# A nanobody against a helical face of a mussel VWFA domain

How does a binder grip a helical surface made mostly of charged and polar side chains? Water already suits such groups, so covering them has a cost that packing and hydrogen bonds must repay. That was the problem posed by our target, a VWFA domain-containing protein from the zebra mussel, Dreissena polymorpha.

The target sequence: MDLLVVTDLSASTTSAGLASVRTFLSEMVSRMSVNNRYTHVGNMAYARGVSTLMTLESGQFPDRVLRSLNSGFRISPFREVNTGFALHQACKVFTSYCRRHVEKRLLLITDEISSDTGLSRIQSEKLKAKGVRIIVIGSDVTEANQLASGPQYVFKINSYTNMPSLDAVLVAFK

The starting nanobody: QVQLVESGGGLVQAGGSLRLSCAASGSISEITRMGWYRQAPGKQRELVAAIFPSGYTKYADSVKGRFTLSRDNAKNTVYLQMNSLKPEDTAVYYCNVLSDDFYWGQGTQVTVSS

Co-folded model of the target and the binder:
């Protein structure tokens, strides 16, 4: 599969929350078959803007993915949570920078409501129309249900220090 | 900033056992993973075993059932118990810590004679 991880690291993110998400994602990736043939993992962090920390193409190398989830994962100075802009950039990835004949997954991780809710809804529908399955780990159930590909792809959290069961999230990728 | 002290390598006959240890010290951010890589002459460095804060342990297929990785959180130390050693296990074994970056030990030679 081609998996794009899209993480909200806005200024409200705590150091403990960052460490929790970093550990969750690093173990998740380590349980996957990350190589040139099977899973490629891209990595994006966002707040007001979007940073591409790992492309899907380079995401065939598991140690590079792990480094991007650790050394590249930093709290933004900006409070805006522009999920819609991040999903817009994800649409570009799944249009031009992905493998054509593999399953496409997007994991959205956010502990806040989007600052750009109209755009987030529009871009989520564009991604779904491209055959991208959207899994949401989010704090706002209403927005998570709007963005996710179905109720089985919604994982509610109260904060980043209380990430969901990794086993449950891994089932969502199957 | 992170210092890794490795011990326990050496020469052993096939079918024998060795226990490697690695202690991490210095400016340690939250550790995401600890483990061991190995590199045989002319080959790329490969992951042998890794342990996560949850206790999840990942092993290379070639060592499953023979090697056991364990961790002493109080000492920031990992141990690699290597049983039923084969000549193909001969390599330099590197302790590895993942936190804000990858940190590497100096390496310890393991030689398994037939």
């Amino acid at each position: 599969m081609d998996l794009l991880v899209v993480t909200d690291l806005s200024a409200s993110t705590t150091s403990a929350g960052l460490a929790s998400v970093r550990t969750f994602l690093s173990e998740m990736v380590s349980r996957m078959s990350v190589n040139n043939r099977y899973t490629h993992v891209g990595n994006m962090a966002y707040a007001r803007g979007v940073s591409t920390l790992m492309t899907l193409e380079s995401g065939q190398f598991p140690d590079r993915v792990l480094r991007s989830l650790n050394s590249g994962f930093r709290i933004s100075p900006f409070r805006e949570v522009n999920t819609g802009f991040a999903l817009h950039q994800a649409c570009k990835v799944f249009t031009s920078y992905c493998r054509r004949h593999v399953e496409k997954r997007l994991l959205l991780i956010t502990d806040e409501i989007s600052s750009d809710t109209g755009l987030s809804r529009i871009q989520s529908e564009k991604l779904k129309a491209k055959g991208v399955r959207i899994i949401v780990i989010g704090s706002d159930v209403t927005e998570a249900n709007q963005l996710a590909s179905g109720p089985q792809y919604v994982f509610k959290i109260n904060s980043y220090t209380n990430m969901p069961s990794l086993d449950a999230v891994l089932v969502a990728f199957k | 900033q992170v210092q890794l002290v490795e011990s326990g390598g050496g020469l052993v006959q096939a079918g024998g056992s060795l226990r490697l240890s690695c202690a991490a010290s210095g400016s340690i951010s939250e550790i995401t993973r600890m483990g061991w890589y190995r590199q045989a002459p002319g080959k790329q460095r490969e992951l042998v075993a890794a342990i996560f804060p949850s206790g999840y342990t990942k092993y290379a297929d070639s060592v499953k059932g023979r090697f056991t990785l364990s961790r002493d959180n109080a000492k920031n130390t990992v141990y690699l118990q290597m049983n039923s050693l084969k000549p193909e296990d001969t390599a330099v074994y590197y302790c590895n810590v993942l936190s804000d970056d990858f940190y590497w030990g100096q390496g310890t030679q393991v030689t398994v004679s037939s």

Numbering runs sequentially along each chain, without an antibody scheme. No affinities were measured, and every structure and outcome here is a prediction. A script chose the substitutions, and each variant was compared with the working design, the best so far.

## Thr32Leu and Tyr56Lys

We began with the binder's Thr32 in CDR1, hydrogen-bonded to target Asn70, and Tyr56 in CDR2, resting against target Glu27 and Arg31. When it came to Thr32Leu with Tyr56Lys, predicted binding got much worse. No reliable pose emerged, and either substitution could have been responsible.

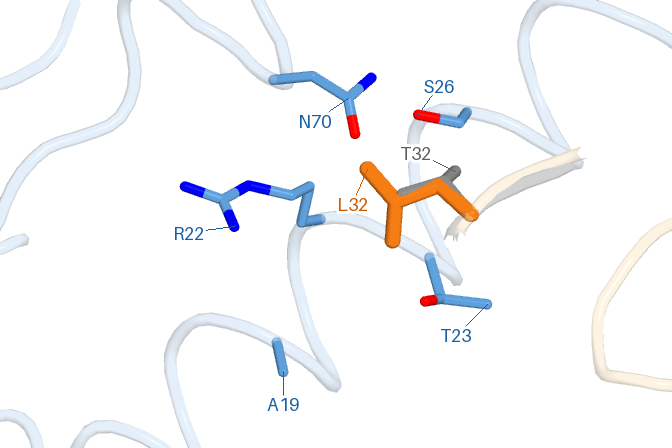
Thr32Leu overlaid on the earlier pose near target Arg22, Thr23 and Asn70, with the old side chain gray, the new one orange and target residues blue. Here and below, any dashes link polar atoms that lie close in one sampled model; the description keeps to bonds found in a majority of the models.

## Arg33Ser and Tyr56Asn

The binder's Arg33, in CDR1, only grazed target Leu66, while Tyr56 lay on Glu27 and Arg31. The short version for Arg33Ser with Tyr56Asn: likely far worse binding. The model could not place this variant convincingly. Losing the ring's broad surface may have mattered, though so may losing the arginine.

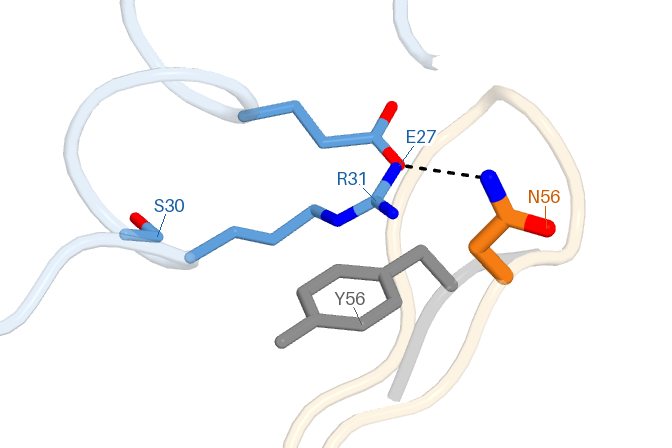
Tyr56Asn with target Glu27, Ser30 and Arg31.

## Ser54Asn and Tyr56Arg

Consider Ser54Asn with Tyr56Arg, which replaced CDR2's hydrogen bond partner for target Glu27 and the ring beside it. Predicted affinity was sharply lowered, and the pose was uncertain. Arginine might have paired with Glu27, but perhaps target Arg31 repelled it, or asparagine fitted poorly.

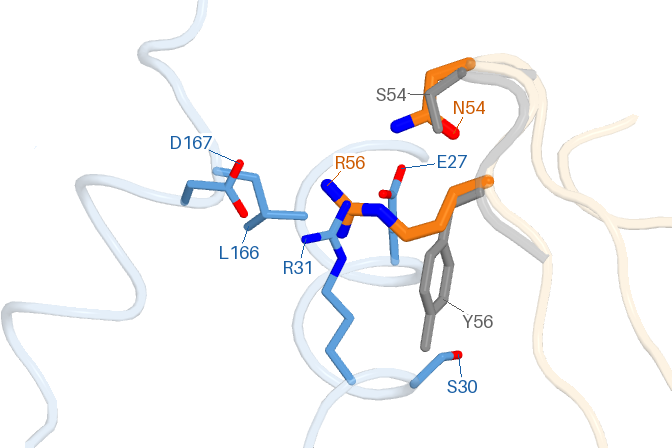
Tyr56Arg and Ser54Asn overlaid on the earlier pose near target Glu27, Ser30 and Arg31.

## Arg33Ile

Here the binder's Arg33, with its faint touch on target Leu66, changed alone. Per the model, Arg33Ile probably lowered affinity a great deal, leaving no dependable pose. So slight a contact did not explain so large a loss.

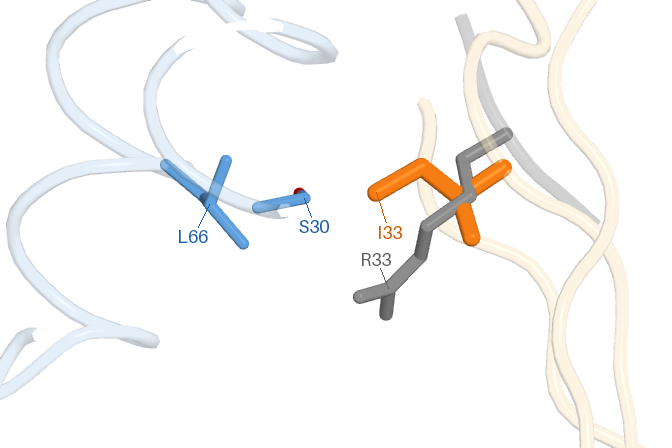
Arg33Ile with target Ser30 and Leu66.

## Asp101Ile

In CDR3, the binder's Asp101 formed a salt bridge with target Arg67. The Asp101Ile change seemed to hurt predicted binding badly, and no trustworthy complex appeared. A branched hydrocarbon may have suited neither these polar surroundings nor the loop's shape.

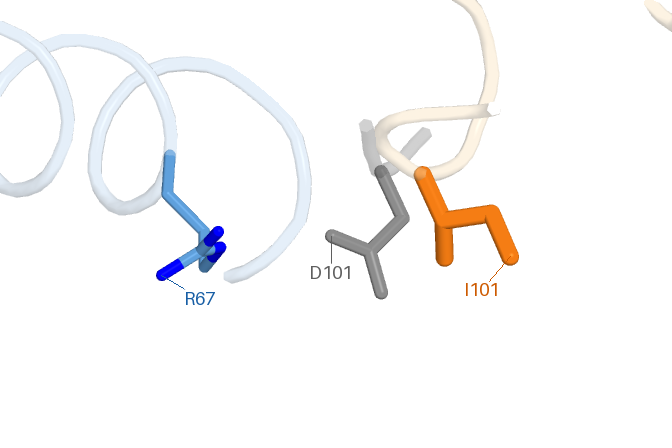
Asp101Ile overlaid on the earlier pose near target Arg67.

## Pro53Asn and Phe102Lys

The binder's Pro53 in CDR2 sat against target Thr23, and Phe102 in CDR3 covered target Asp63, Leu66 and Arg67. With Pro53Asn and Phe102Lys, modelled binding got far worse, without a credible pose. Both swaps traded a nonpolar ring for a flexible polar chain, plausibly costing packing.

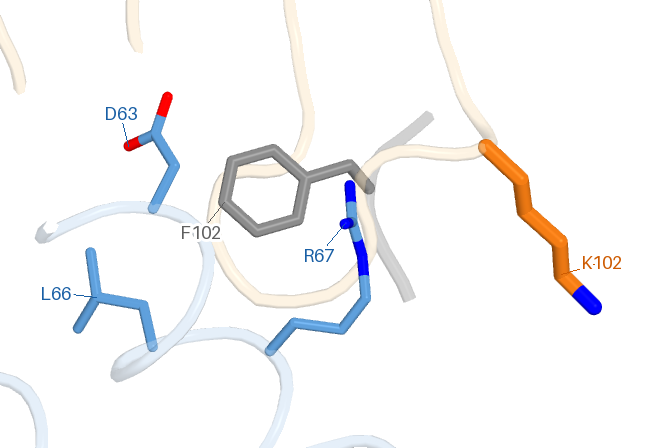
Phe102Lys overlaid on the earlier pose near target Asp63, Leu66 and Arg67.

## Tyr56Trp and Ser99Lys

Next came the binder's Tyr56, on target Glu27 and Arg31, and CDR3's Ser99, which brushed target Asn70. The short version for Tyr56Trp with Ser99Lys: likely better binding. Tryptophan kept both contacts and added target Ser30, while lysine still only brushed Asn70. The broader ring was a plausible cause, but the two were never separated. Both entered the working design.

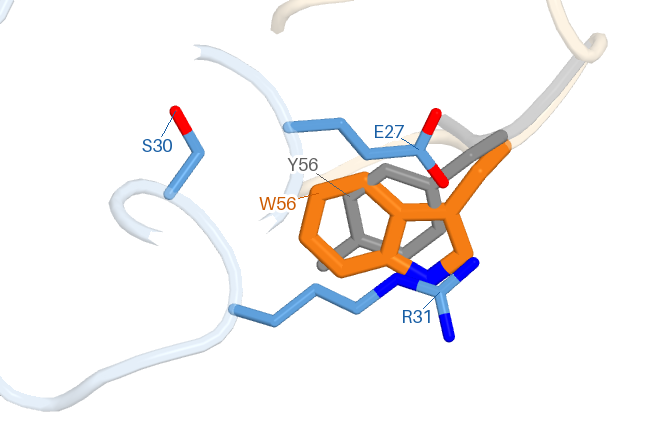
Tyr56Trp with target Glu27, Ser30 and Arg31.

## Thr32Leu

Consider Thr32Leu by itself, replacing the binder's hydrogen bond partner for target Asn70. Relative to the working design, computed affinity fell steeply.

Leucine leaned on target Arg22 and Thr23 instead, and binder Lys99 gained a backbone hydrogen bond to Asn70. However, framework Tyr37 stopped packing against target Asp63, Leu98 left Asn70, and Asp100 lost its backbone hydrogen bond to target Ser71. The longer side chain may have nudged the whole binder out of position.

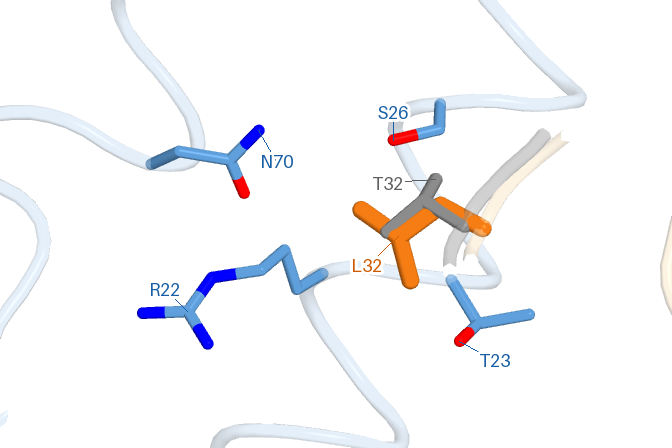
Thr32Leu with target Arg22, Thr23, Ser26 and Asn70.

## Glu30Ser

The binder's Glu30, in CDR1, lay against target Ala19. Per the model, Glu30Ser probably boosted affinity, and it was carried forward. Serine made no lasting contact, so no new interaction explained the gain. Perhaps a long, charged side chain had been a burden there.

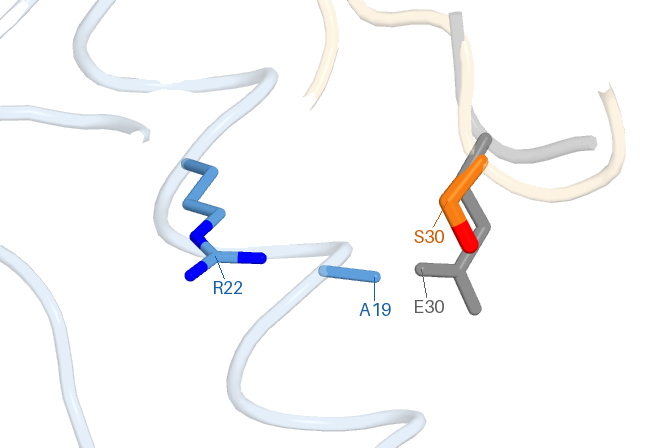
Glu30Ser with target Ala19 and Arg22.

## Thr32Ser and Phe102Met

This variant altered the binder's Thr32, which bonded to and packed against target Asn70, and Phe102, spread over Asp63, Leu66 and Arg67. Thr32Ser with Phe102Met seemed to hurt predicted binding. Serine hydrogen-bonded to both target Thr23 and Asn70, but methionine touched only Asp63. Lost packing at either position may have outweighed the extra bond.

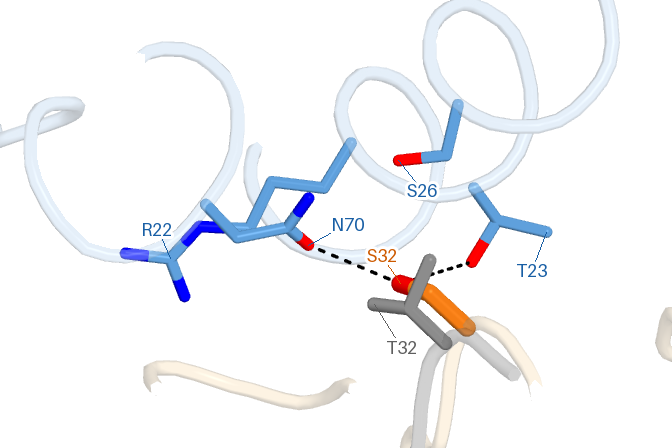
Thr32Ser with target Arg22, Thr23, Ser26 and Asn70.

## Thr32Val and Leu98Ile

The binder's Thr32 still held target Asn70, and Leu98 in CDR3 contacted target Leu66 and Asn70. When it came to Thr32Val with Leu98Ile, predicted binding got better, and both joined the working design.

Valine settled against target Arg22 and Thr23, isoleucine kept only Asn70, and the binder's Asp101 lost its salt bridge. Neither that bridge nor threonine's hydrogen bond was therefore indispensable. Valine, about threonine's size, may have fitted where leucine was too long, though isoleucine could equally deserve credit.

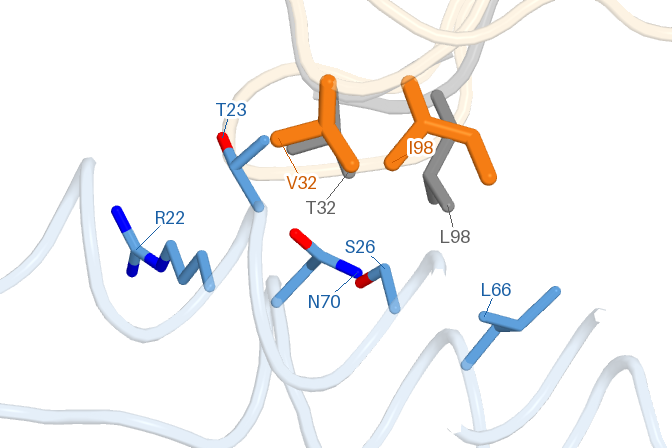
Thr32Val and Leu98Ile with target Arg22, Thr23, Leu66 and Asn70.

## Trp56Glu

The binder's Trp56 spanned target Glu27, Ser30 and Arg31. The short version for Trp56Glu: likely much worse binding, with no convincing pose. Glutamate could have repelled Glu27, but since every nonaromatic residue tried here came with a large loss, the missing ring was the simpler inference.

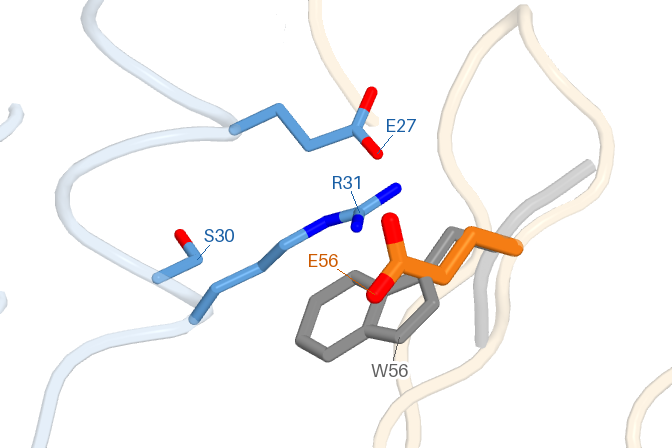
Trp56Glu overlaid on the earlier pose near target Glu27, Ser30 and Arg31.

## Ser54Met

Consider Ser54Met, at the binder hydroxyl that bonded to target Glu27. Predicted affinity was greatly lowered. Methionine found no steady partner, and the return of binder Asp101's salt bridge to Arg67 did not compensate. Together with the asparagine variant, this suggested that the position suited a small hydrogen bond donor.

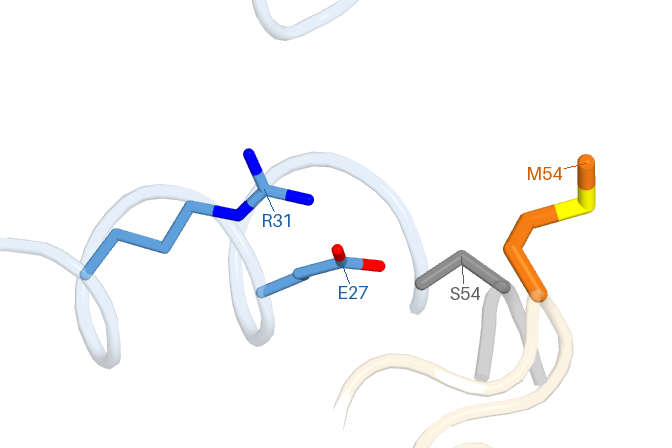
Ser54Met with target Glu27 and Arg31.

## Asp100Thr

CDR3's Asp100 held target Ser71 through a hydrogen bond between backbones. Per the model, Asp100Thr probably left affinity about the same, and it was not kept. Threonine preserved the bond, though binder Val32 lost touch with target Arg22. A main-chain contact presumably depended little on this side chain.

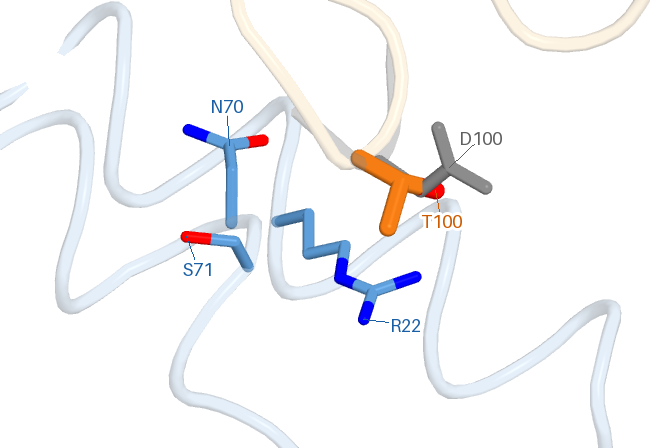
Asp100Thr with target Arg22, Asn70 and Ser71.

## Ser30Arg and Phe102Leu

The binder's Ser30 scarcely reached target Ala19, while Phe102 now rested on target Leu66 and Arg67. Ser30Arg with Phe102Leu seemed to hurt predicted binding severely. Arginine reached target Ser15, Ala16 and Ala19, but leucine retained only Arg67. As with methionine, the contact with Leu66 disappeared, a possible cause, although arginine may also have been costly.

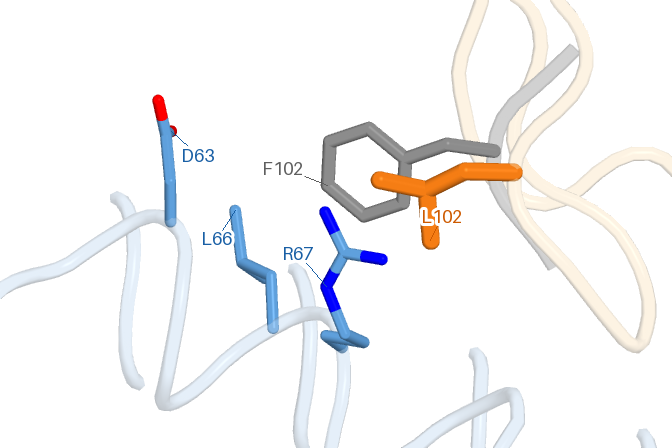
Phe102Leu with target Asp63, Leu66 and Arg67.

## What this target wants

The best design carried Glu30Ser, Thr32Val, Tyr56Trp, Leu98Ile and Ser99Lys. It was predicted to bind far better than the start, with a confidently modelled interface.

Its sequence: QVQLVESGGGLVQAGGSLRLSCAASGSISSIVRMGWYRQAPGKQRELVAAIFPSGWTKYADSVKGRFTLSRDNAKNTVYLQMNSLKPEDTAVYYCNVIKDDFYWGQGTQVTVSS

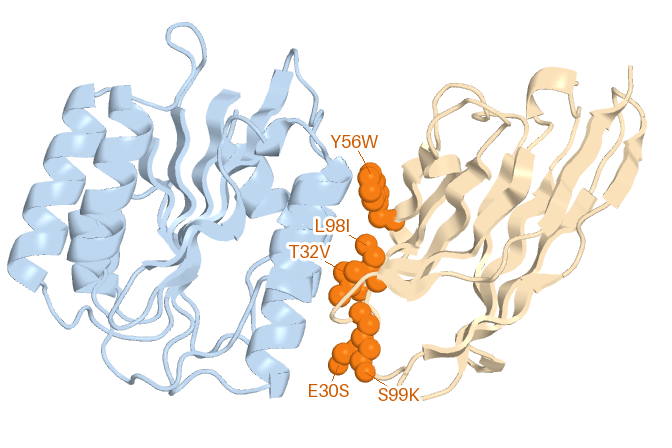
The final complex, with the target pale blue, the binder pale orange and side chains that differ from the start as orange spheres.

The predictions favored rings laid across this polar face: binder Phe52 and Trp56 over the helix bearing target Glu27, Pro53 on Thr23, and Phe102 over Leu66 and Arg67. Hydrogen bonds ran from binder Ser54 to target Glu27, Tyr37 to Asp63, Lys58 to the backbone of target Ser30, and Asp100's backbone to Ser71. Phe52, Tyr37 and Lys58 were never varied, and Pro53 and Phe102 changed only in pairs.

Elsewhere on the binder, the predictions favored a small serine at 30 and compact, branched Val32 together with Ile98, along with keeping Arg33 and Asp101. They argued against leucine at 32, isoleucine at 33 or 101, anything larger than serine tried at 54, and giving up the rings at 56 or 102.